How does a small helical protein get a grip on a surface made partly of helices and partly of proline-rich loop? Prolines offer greasy rings but no backbone NH for hydrogen bonding, and any polar group buried nearby needs a partner to replace the water it gives up. That was the problem posed by this site on a VapC45 PIN-like domain-containing protein from Pseudonocardiaceae.

The target sequence: MKNLPSSPKNTESASKPSEPPHACSWAAPPEFYLDENAVTRSVRRFLTNLGYTCHTPPEVFGTRAESLGAADTEWLGRIAGTGWVVLNRDAKIMERPDELAAYRSAKVHMFYLPGEATRDLLLHLVETNLTNIITLSADRTPDVWKITRHGVERFVVRKRRR

The starting design, a 79-residue minibinder: MSPEEREELLEYIRELLEESERRFEEYKKYGDPEAVEILRKDIKFLRKQVDGAEFVSDSKILFQIAEGGEEILNWLKAN

Backbone model:
């Protein structure tokens, strides 16, 4: 029975390929880093309900007390090299030279949610853009994105932002 | 998407998982150990996605879950 591909393989039923195909999200689903105080517990629960791992400042620092008041350069340093996907609300990291340098060294994907959004809007924005977040974060080269009511857009980092 | 279309998609996604799990149990008996370990992780993640799907309103997420489940199942059918 010929079907769907225009030329089905004659041997596809015989051999056992050594490796199943990896869908981006299935073979290596992204792991998130987020502060519940910034992006809410509802966002974390939504992601964990779908099976994604969410890392938090208390986990990275050891205790909640040690994570309180930590500078952005400090937590960026602790998650450097992880490849995690950061959900954040404050883009000031991209405007401050020391923090921007720490971000670039960390090699993590960064997605900004609106700073003035309500809890319900934050959850809505994450849900409606999750497929785009997963797709963009599968790139080996980390980048910075902003999430708005219009979708996910590349965040343009300007030098000497005034 | 209508409520009826959504429920049909959820049922389809559940069927993808159930059939993938069934075929995986058989594949484990003779399959390549490296492939078995990859499938174990993928199916475990698919199960979490299917369990979470009922709380999702965005149809794009549901279609993405279905696409992933189809890739797993199609590989199992071919091997």
């Amino acid at each position: 029975m010929k079907n769907l591909p225009s030329s089905p393989k004659n041997t596809e039923s015989a051999s056992k390929p050594s490796e199943p195909p990896h869908a981006c999200s299935w073979a290596a689903p992204p792991e998130f880093y987020l502060d519940e105080n910034a992006v809410t517990r509802s966002v974390r629960r939504f992601l964990t309900n779908l099976g994604y791992t969410c890392h938090t400042p208390p986990e990275v620092f050891g205790t909640r007390a040690e994570s309180l008041g930590a500078a952005d350069t400090e937590w960026l340093g602790r998650i450097a090299g992880t490849g995690w996907v950061v959900l954040n609300r404050d883009a000031k990291i991209m405007e401050r030279p020391d923090e921007l340098a720490a971000y670039r060294s960390a090699k993590v994907h960064m997605f900004y949610l609106p700073g003035e959004a309500t809890r319900d809007l934050l959850l809505h924005l994450v849900e409606t853009n999750l497929t785009n977040i997963i797709t963009l974060s599968a790139d080996r080269t980390p980048d910075v994105w902003k999430i708005t009511r219009h979708g996910v857009e590349r965040f343009v980092v300007r030098k000497r932002r005034r | 998407m209508s409520p009826e279309e959504r429920e049909e998609l959820l049922e389809y996604i559940r069927e993808l998982l159930e059939e993938s799990e069934r075929r995986f149990e058989e594949y484990k008996k003779y399959g390549d150990p490296e492939a078995v370990e990859i499938l174990r992780k993928d199916i475990k993640f698919l199960r979490k996605q299917v369990d979470g799907a009922e709380f999702v309103s965005d149809s794009k997420i549901l279609f993405q879950i279905a696409e992933g489940g189809e890739e797993i199942l199609n590989w199992l059918k071919a091997n």

All structures and outcomes here were computed, with designs judged at the modelled interface, and none was measured.

At the start, the binder's second helix ran from target P20 across to target L50, G51 and Y52. The loop after it hydrogen-bonded to target E127, and the third helix reached from target L130 back to the prolines. At each step a script made two changes to the template, meaning the best design so far. Every change below is in the binder.

The first step was L46I+K48Y. Binder L46 had no steady contact with the target, while K48 rested against target G51. The pair was predicted to hurt binding. I46 still made no steady contact and Y48 still lay on target G51. Elsewhere, binder D42 gained a hydrogen bond to the backbone of target A23 and binder E71 met target S25, so the contacts do not explain the loss. The starting design remained the template.

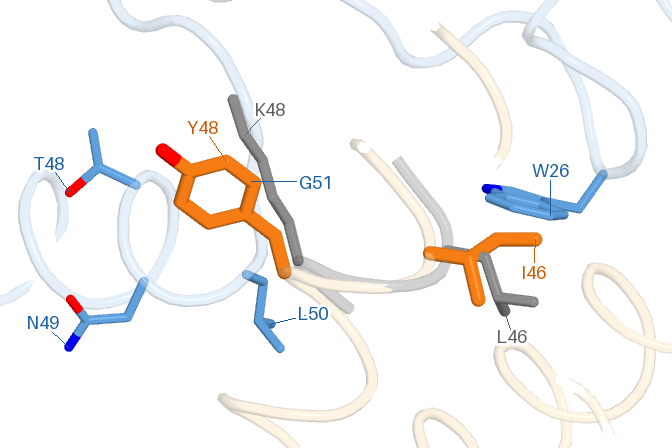
K48Y and L46I near target W26, L50 and G51, with old side chains in gray, new ones in orange and target residues in blue. These views use one predicted model apiece and draw its polar contacts as dashes; the discussion ignores those that don't recur across predictions.

Next came V56R+K60H. In the binder's loop, V56 sat against target L50, and K60 in the third helix hydrogen-bonded to the backbone of target T128. The modelled complex appeared far less stable than the template's, with no reliable pose. A long, charged arginine is plausibly a poor partner for a leucine, though the shorter reach of histidine may also have mattered.

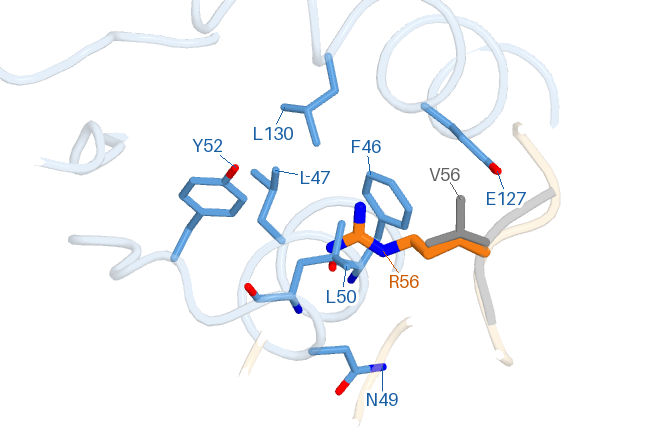
V56R laid onto the earlier pose, near target F46, L50 and E127.

Q49N+G52I changed two positions in the second helix. Binder Q49 hydrogen-bonded to target Y52 and the backbone of target L50, while G52 grazed target N49 and L50. This variant was a far worse predicted binder and could not be placed with confidence. Asparagine may be too short for those bonds, and isoleucine may not fit where glycine had let the helix come close.

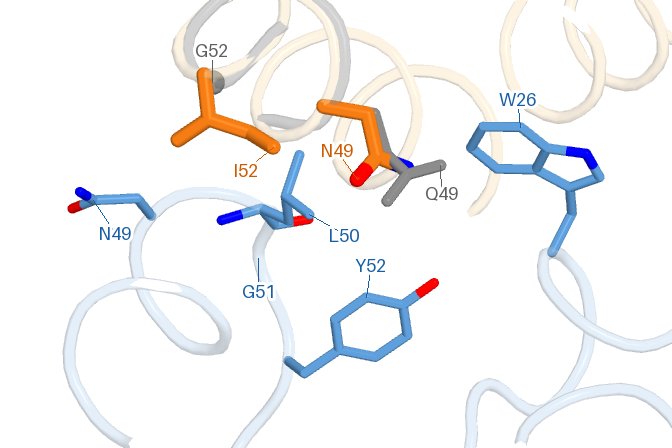
Q49N and G52I laid onto the earlier pose, near target N49, L50 and Y52.

K48W+Q49K replaced the lysine on target G51 and that same hydrogen-bonding glutamine. The result was likely a much poorer binder, without a trustworthy pose. Lysine can donate hydrogen bonds but cannot accept them as an amide does, and it brings a charge. The bulky tryptophan next door could equally have been responsible.

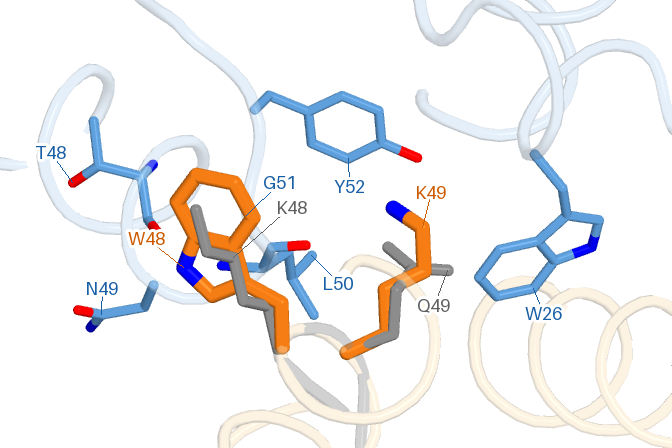
K48W and Q49K laid onto the earlier pose, near target L50, G51 and Y52.

D42S+D58A exchanged two aspartates. Binder D42 only brushed target P21, while D58 lay against target E127 and hydrogen-bonded to it through its own backbone. The changes were predicted to make the design bind better, and it became the template.

S42 now sat against target W26 and hydrogen-bonded to the backbone of target A27, while A58 kept both contacts with E127. Binder I61 gained target F46 and binder W75 bonded to the backbone of target E19, although binder I38 lost E19 and K60 lost its bond to target T128. A small, neutral hydroxyl probably suits the spot beside the tryptophan, and alanine may have relieved repulsion between two acids. Neither change was tested alone.

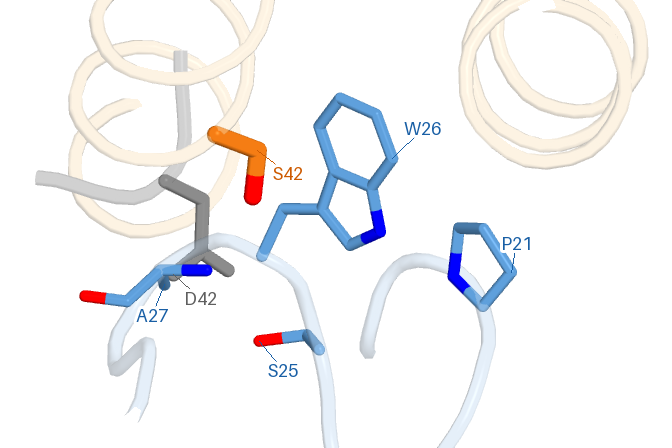
D42S beside target P21, W26 and A27.

On this template, L39Y+I65Y introduced two tyrosines. Binder L39 leaned on target P20, and I65 just reached target W26. Predicted affinity fell sharply. The binder shifted, leaving Y39 barely in contact with P20 and Y65 skimming target W26 and L50. Binder F55 picked up target N49, but I61 lost target F46 and W75 no longer lay against target E19 and P20. The larger rings may have pushed the binder out of its seat.

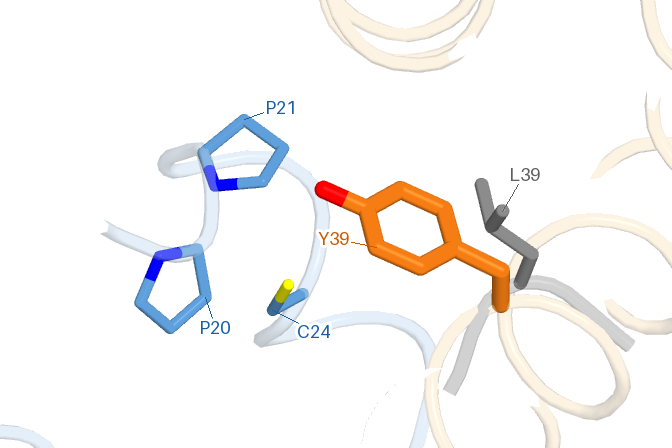
L39Y beside target P20, P21 and C24.

E11R+G52D paired a first-helix glutamate that had no steady target contact with the glycine near target N49 and L50. The combination was predicted to hurt binding badly, and no dependable pose emerged. Like isoleucine earlier, aspartate added a side chain where there may be no room, although the charge reversal at binder position 11 could have contributed.

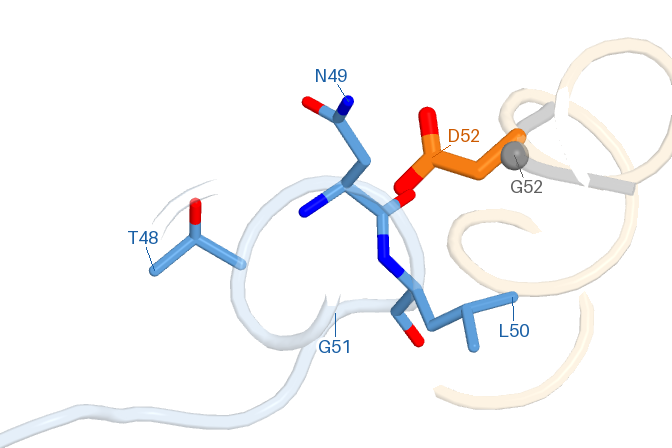
G52D laid onto the earlier pose, near target N49, L50 and G51.

K48L+V56F revisited the binder residues resting on target G51 and L50. The computed complex looked much less stable than the template's, and its arrangement was uncertain. Extra hydrophobic surface was evidently not enough. Phenylalanine and the earlier arginine are both much larger than valine, suggesting limited space at position 56.

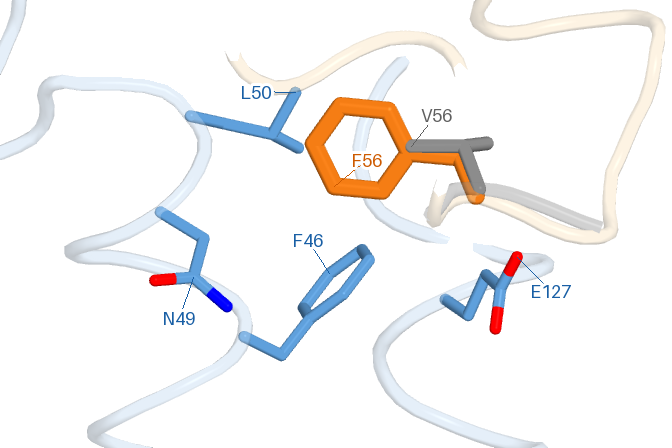
V56F laid onto the earlier pose, near target F46, L50 and E127.

The next step was E54P+Q64F. Binder E54, at the end of the second helix, had no steady target contact, and Q64 lay against target T131. This variant was a better predicted binder and took over as the template, carrying D42S+D58A along.

F64 kept T131 and added target W26 and I134. An aromatic ring that bridges a tryptophan and an isoleucine buries more nonpolar surface than glutamine can, which offers a plausible explanation. P54 made no steady contact, but it may have stiffened the turn into the loop, so the credit cannot be divided.

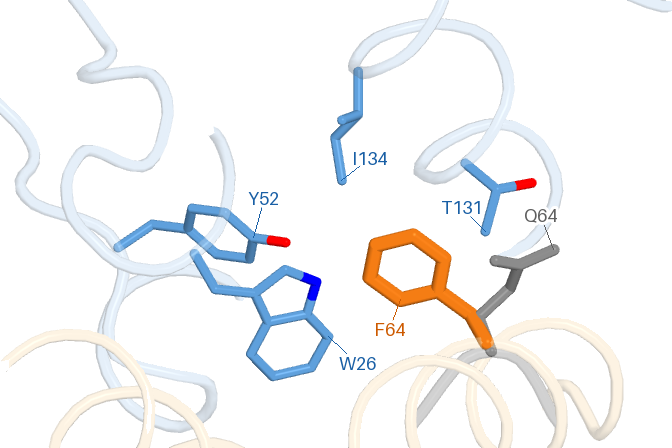
Q64F among target W26, T131 and I134.

A58T+E71M followed. Binder A58 held the backbone bond and close contact with target E127, while E71 only grazed target P21. The variant was likely on par with the template, which stayed in place. T58 kept both interactions and also reached target T128, and M71 merely brushed target W26. The bond to E127 had now survived with aspartate, alanine and threonine, as suits an interaction made by the main chain.

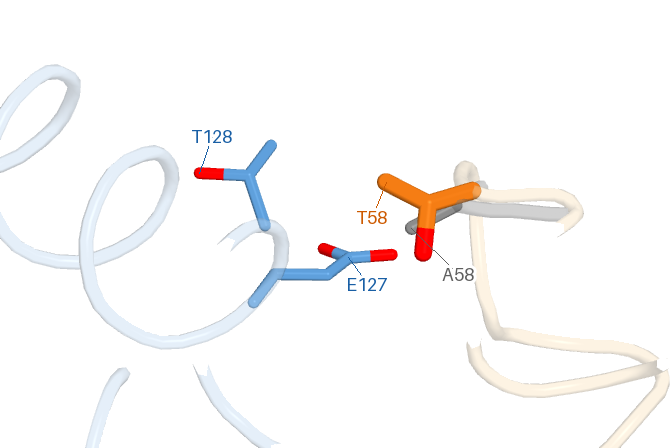
A58T beside target E127 and T128.

S42T+N79L altered the serine that touched target W26 and bonded to target A27, along with the terminal asparagine, by now only faintly in contact with target P17. The changes were predicted to make the design bind far worse, and it had no convincing pose. Threonine keeps the hydroxyl, but its branching methyl might crowd the tryptophan or turn the hydroxyl away. An effect of the terminal leucine cannot be excluded.

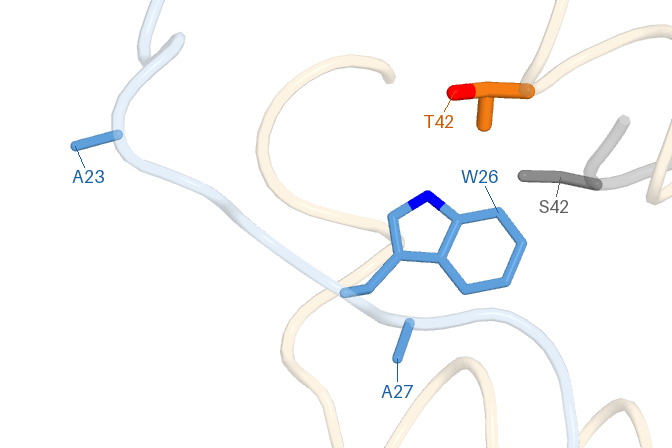
S42T laid onto the earlier pose, near target A23, W26 and A27.

Then came F45L+I65L. Binder F45 lay among target W26, P29, G51 and Y52, whereas I65 only skimmed W26. Expected affinity dropped steeply, and the binder could not be positioned reliably. Leucine is hydrophobic too, but it lacks the broad, flat face that presumably let phenylalanine touch all four residues.

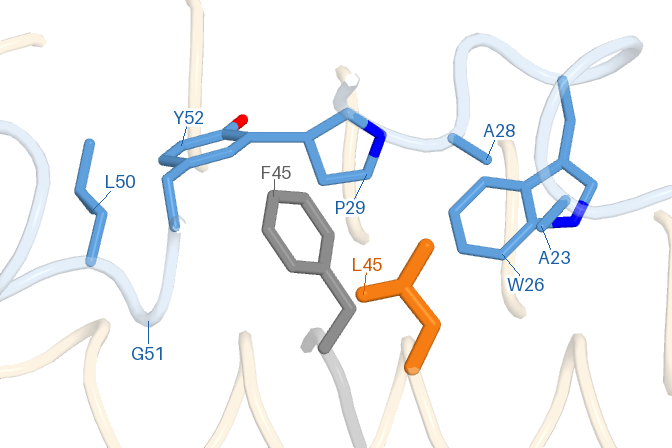
F45L laid onto the earlier pose, near target W26, P29, G51 and Y52.

F64L+I65V shortened two neighbours, the ring spanning target W26, T131 and I134 and the isoleucine at the edge of W26. The pair was predicted to hurt binding severely. The pose moved: L64 lay against W26 and made a backbone hydrogen bond with it, but lost T131 and I134, while V65 hardly touched W26. Binder I38 regained target E19, yet K41 lost target A27 and S42 lost both its contacts. Leucine may be too small to bridge the two target helices.

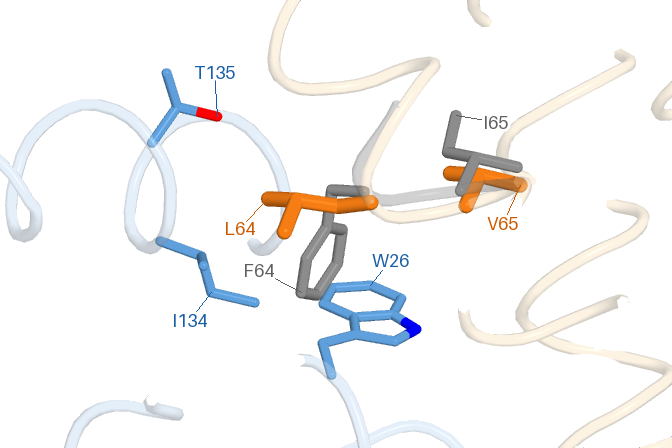
F64L and I65V near target W26 and I134, with the old binder laid onto the new pose.

F45W+Q49W changed the ring among target W26, P29, G51 and Y52 and the glutamine, which by now touched W26 and bonded to the backbone of target L50. The predicted complex appeared far less stable than the template's, with no settled pose. Two indoles a helical turn apart probably overfilled the space, and the glutamine's amide was gone too.

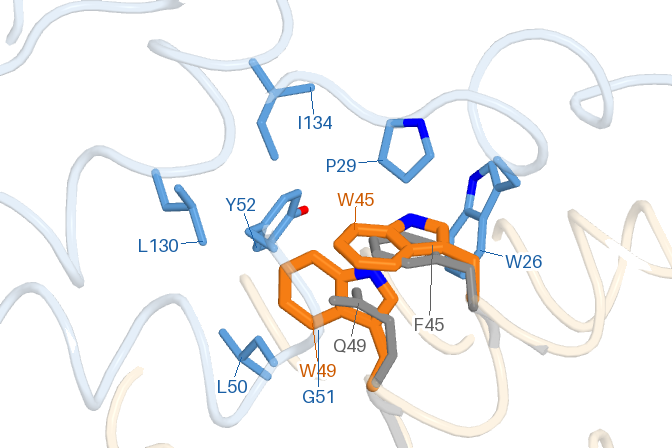
F45W and Q49W laid onto the earlier pose, near target W26, P29, L50 and Y52.

L39R+I65D replaced the leucine on target P20 and the isoleucine near target W26. This was a much worse binder in the prediction, which gave no credible placement. Both changes put charge beside nonpolar rings. Since I65 made so little contact with the target, it may matter mainly for the binder's own packing.

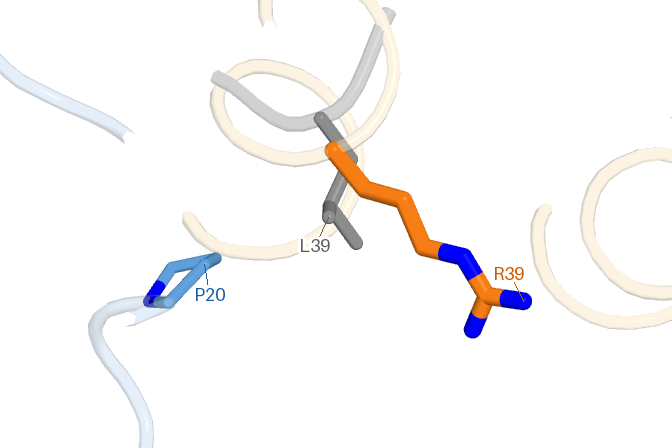
L39R laid onto the earlier pose, beside target P20.

I61R+E71N targeted the third helix, where binder I61 nestled against target F46, E127 and L130, and E71 brushed target P21. The variant was likely a far poorer binder. R61 kept L130 and reached target Y52 with a hydrogen bond, but gave up F46 and E127. N71 made no steady contact, and binder A58 lost its backbone bond to E127. One new hydrogen bond probably could not repay the lost packing and the disturbed loop.

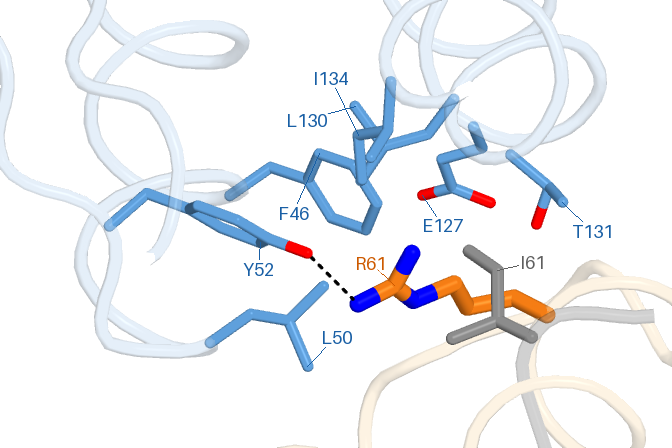
I61R among target F46, Y52, E127 and L130.

F45D+E71N combined that same change near target P21 with a replacement for the ring on target W26, P29, G51 and Y52. It was predicted to make the design bind far worse, leaving the pose undefined. Aspartate would leave most of the ring's space empty and put a charge in largely nonpolar surroundings.

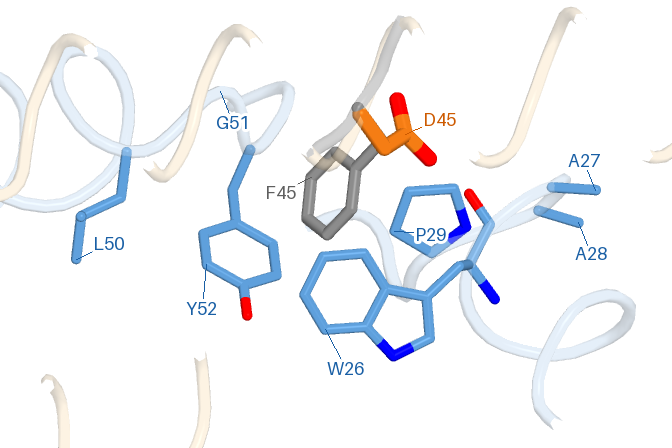
F45D laid onto the earlier pose, near target W26, P29, G51 and Y52.

F45W+K48Q changed the same phenylalanine and the lysine beside it, both of which touched target G51. Predicted affinity fell a long way, and no pose was reliable. Tryptophan at position 45 had now fared badly with two different partners, which suggests a snug fit for phenylalanine, though no replacement of K48 had fared well either.

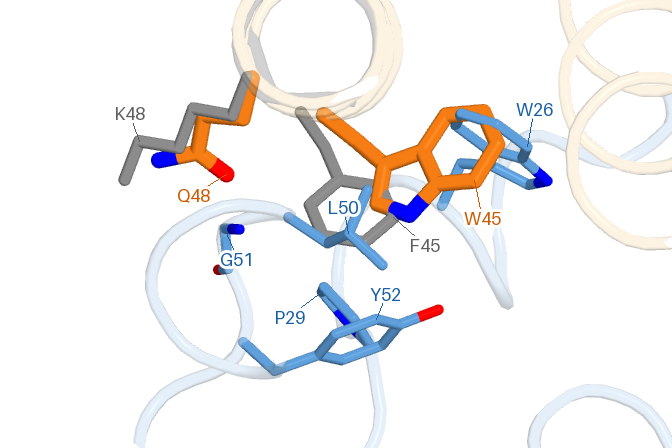
F45W and K48Q laid onto the earlier pose, near target W26, P29, G51 and Y52.

The best design overall therefore carried D42S+E54P+D58A+Q64F. It was predicted to bind far better than the start, with a confidently modelled interface.

Its sequence: MSPEEREELLEYIRELLEESERRFEEYKKYGDPEAVEILRKSIKFLRKQVDGAPFVSASKILFFIAEGGEEILNWLKAN

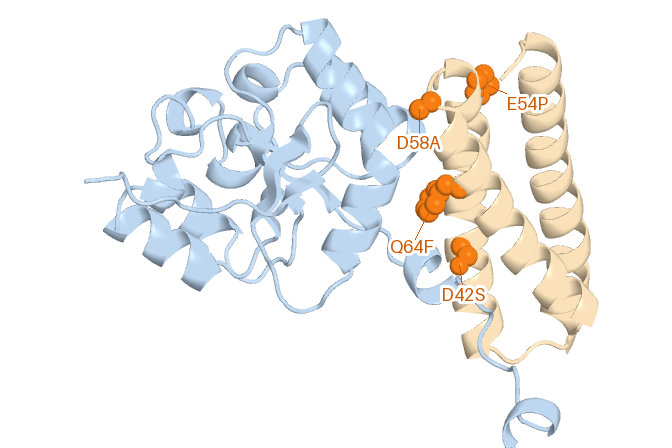
The final complex, with the target in pale blue, the binder in pale orange and the side chains that differ from the start as orange spheres.

The predictions favor a binder that surrounds target W26 with closely fitted side chains. These are phenylalanine at binder positions 45 and 64, a small serine at 42 that bonds to the backbone of target A27, leucine at 46, and glutamine at 49 that bonds to the backbone of target L50. Compact hydrophobes cover the flanks, with V56 on target L50 and I61 on target F46 and L130. Binder S57 and the backbone at 58 hold target E127, where alanine or threonine appeared acceptable. Binder I38, L39 and W75 cover the proline-rich loop, with W75 also bonding to its backbone.

The predictions also favor keeping binder K48, G52 and I65, and they argue against charges on the nonpolar contacts, extra bulk at 39, 52 or 56, and even modest changes of shape around target W26. Because every change came with a partner, these preferences remain inferences about a modelled interface.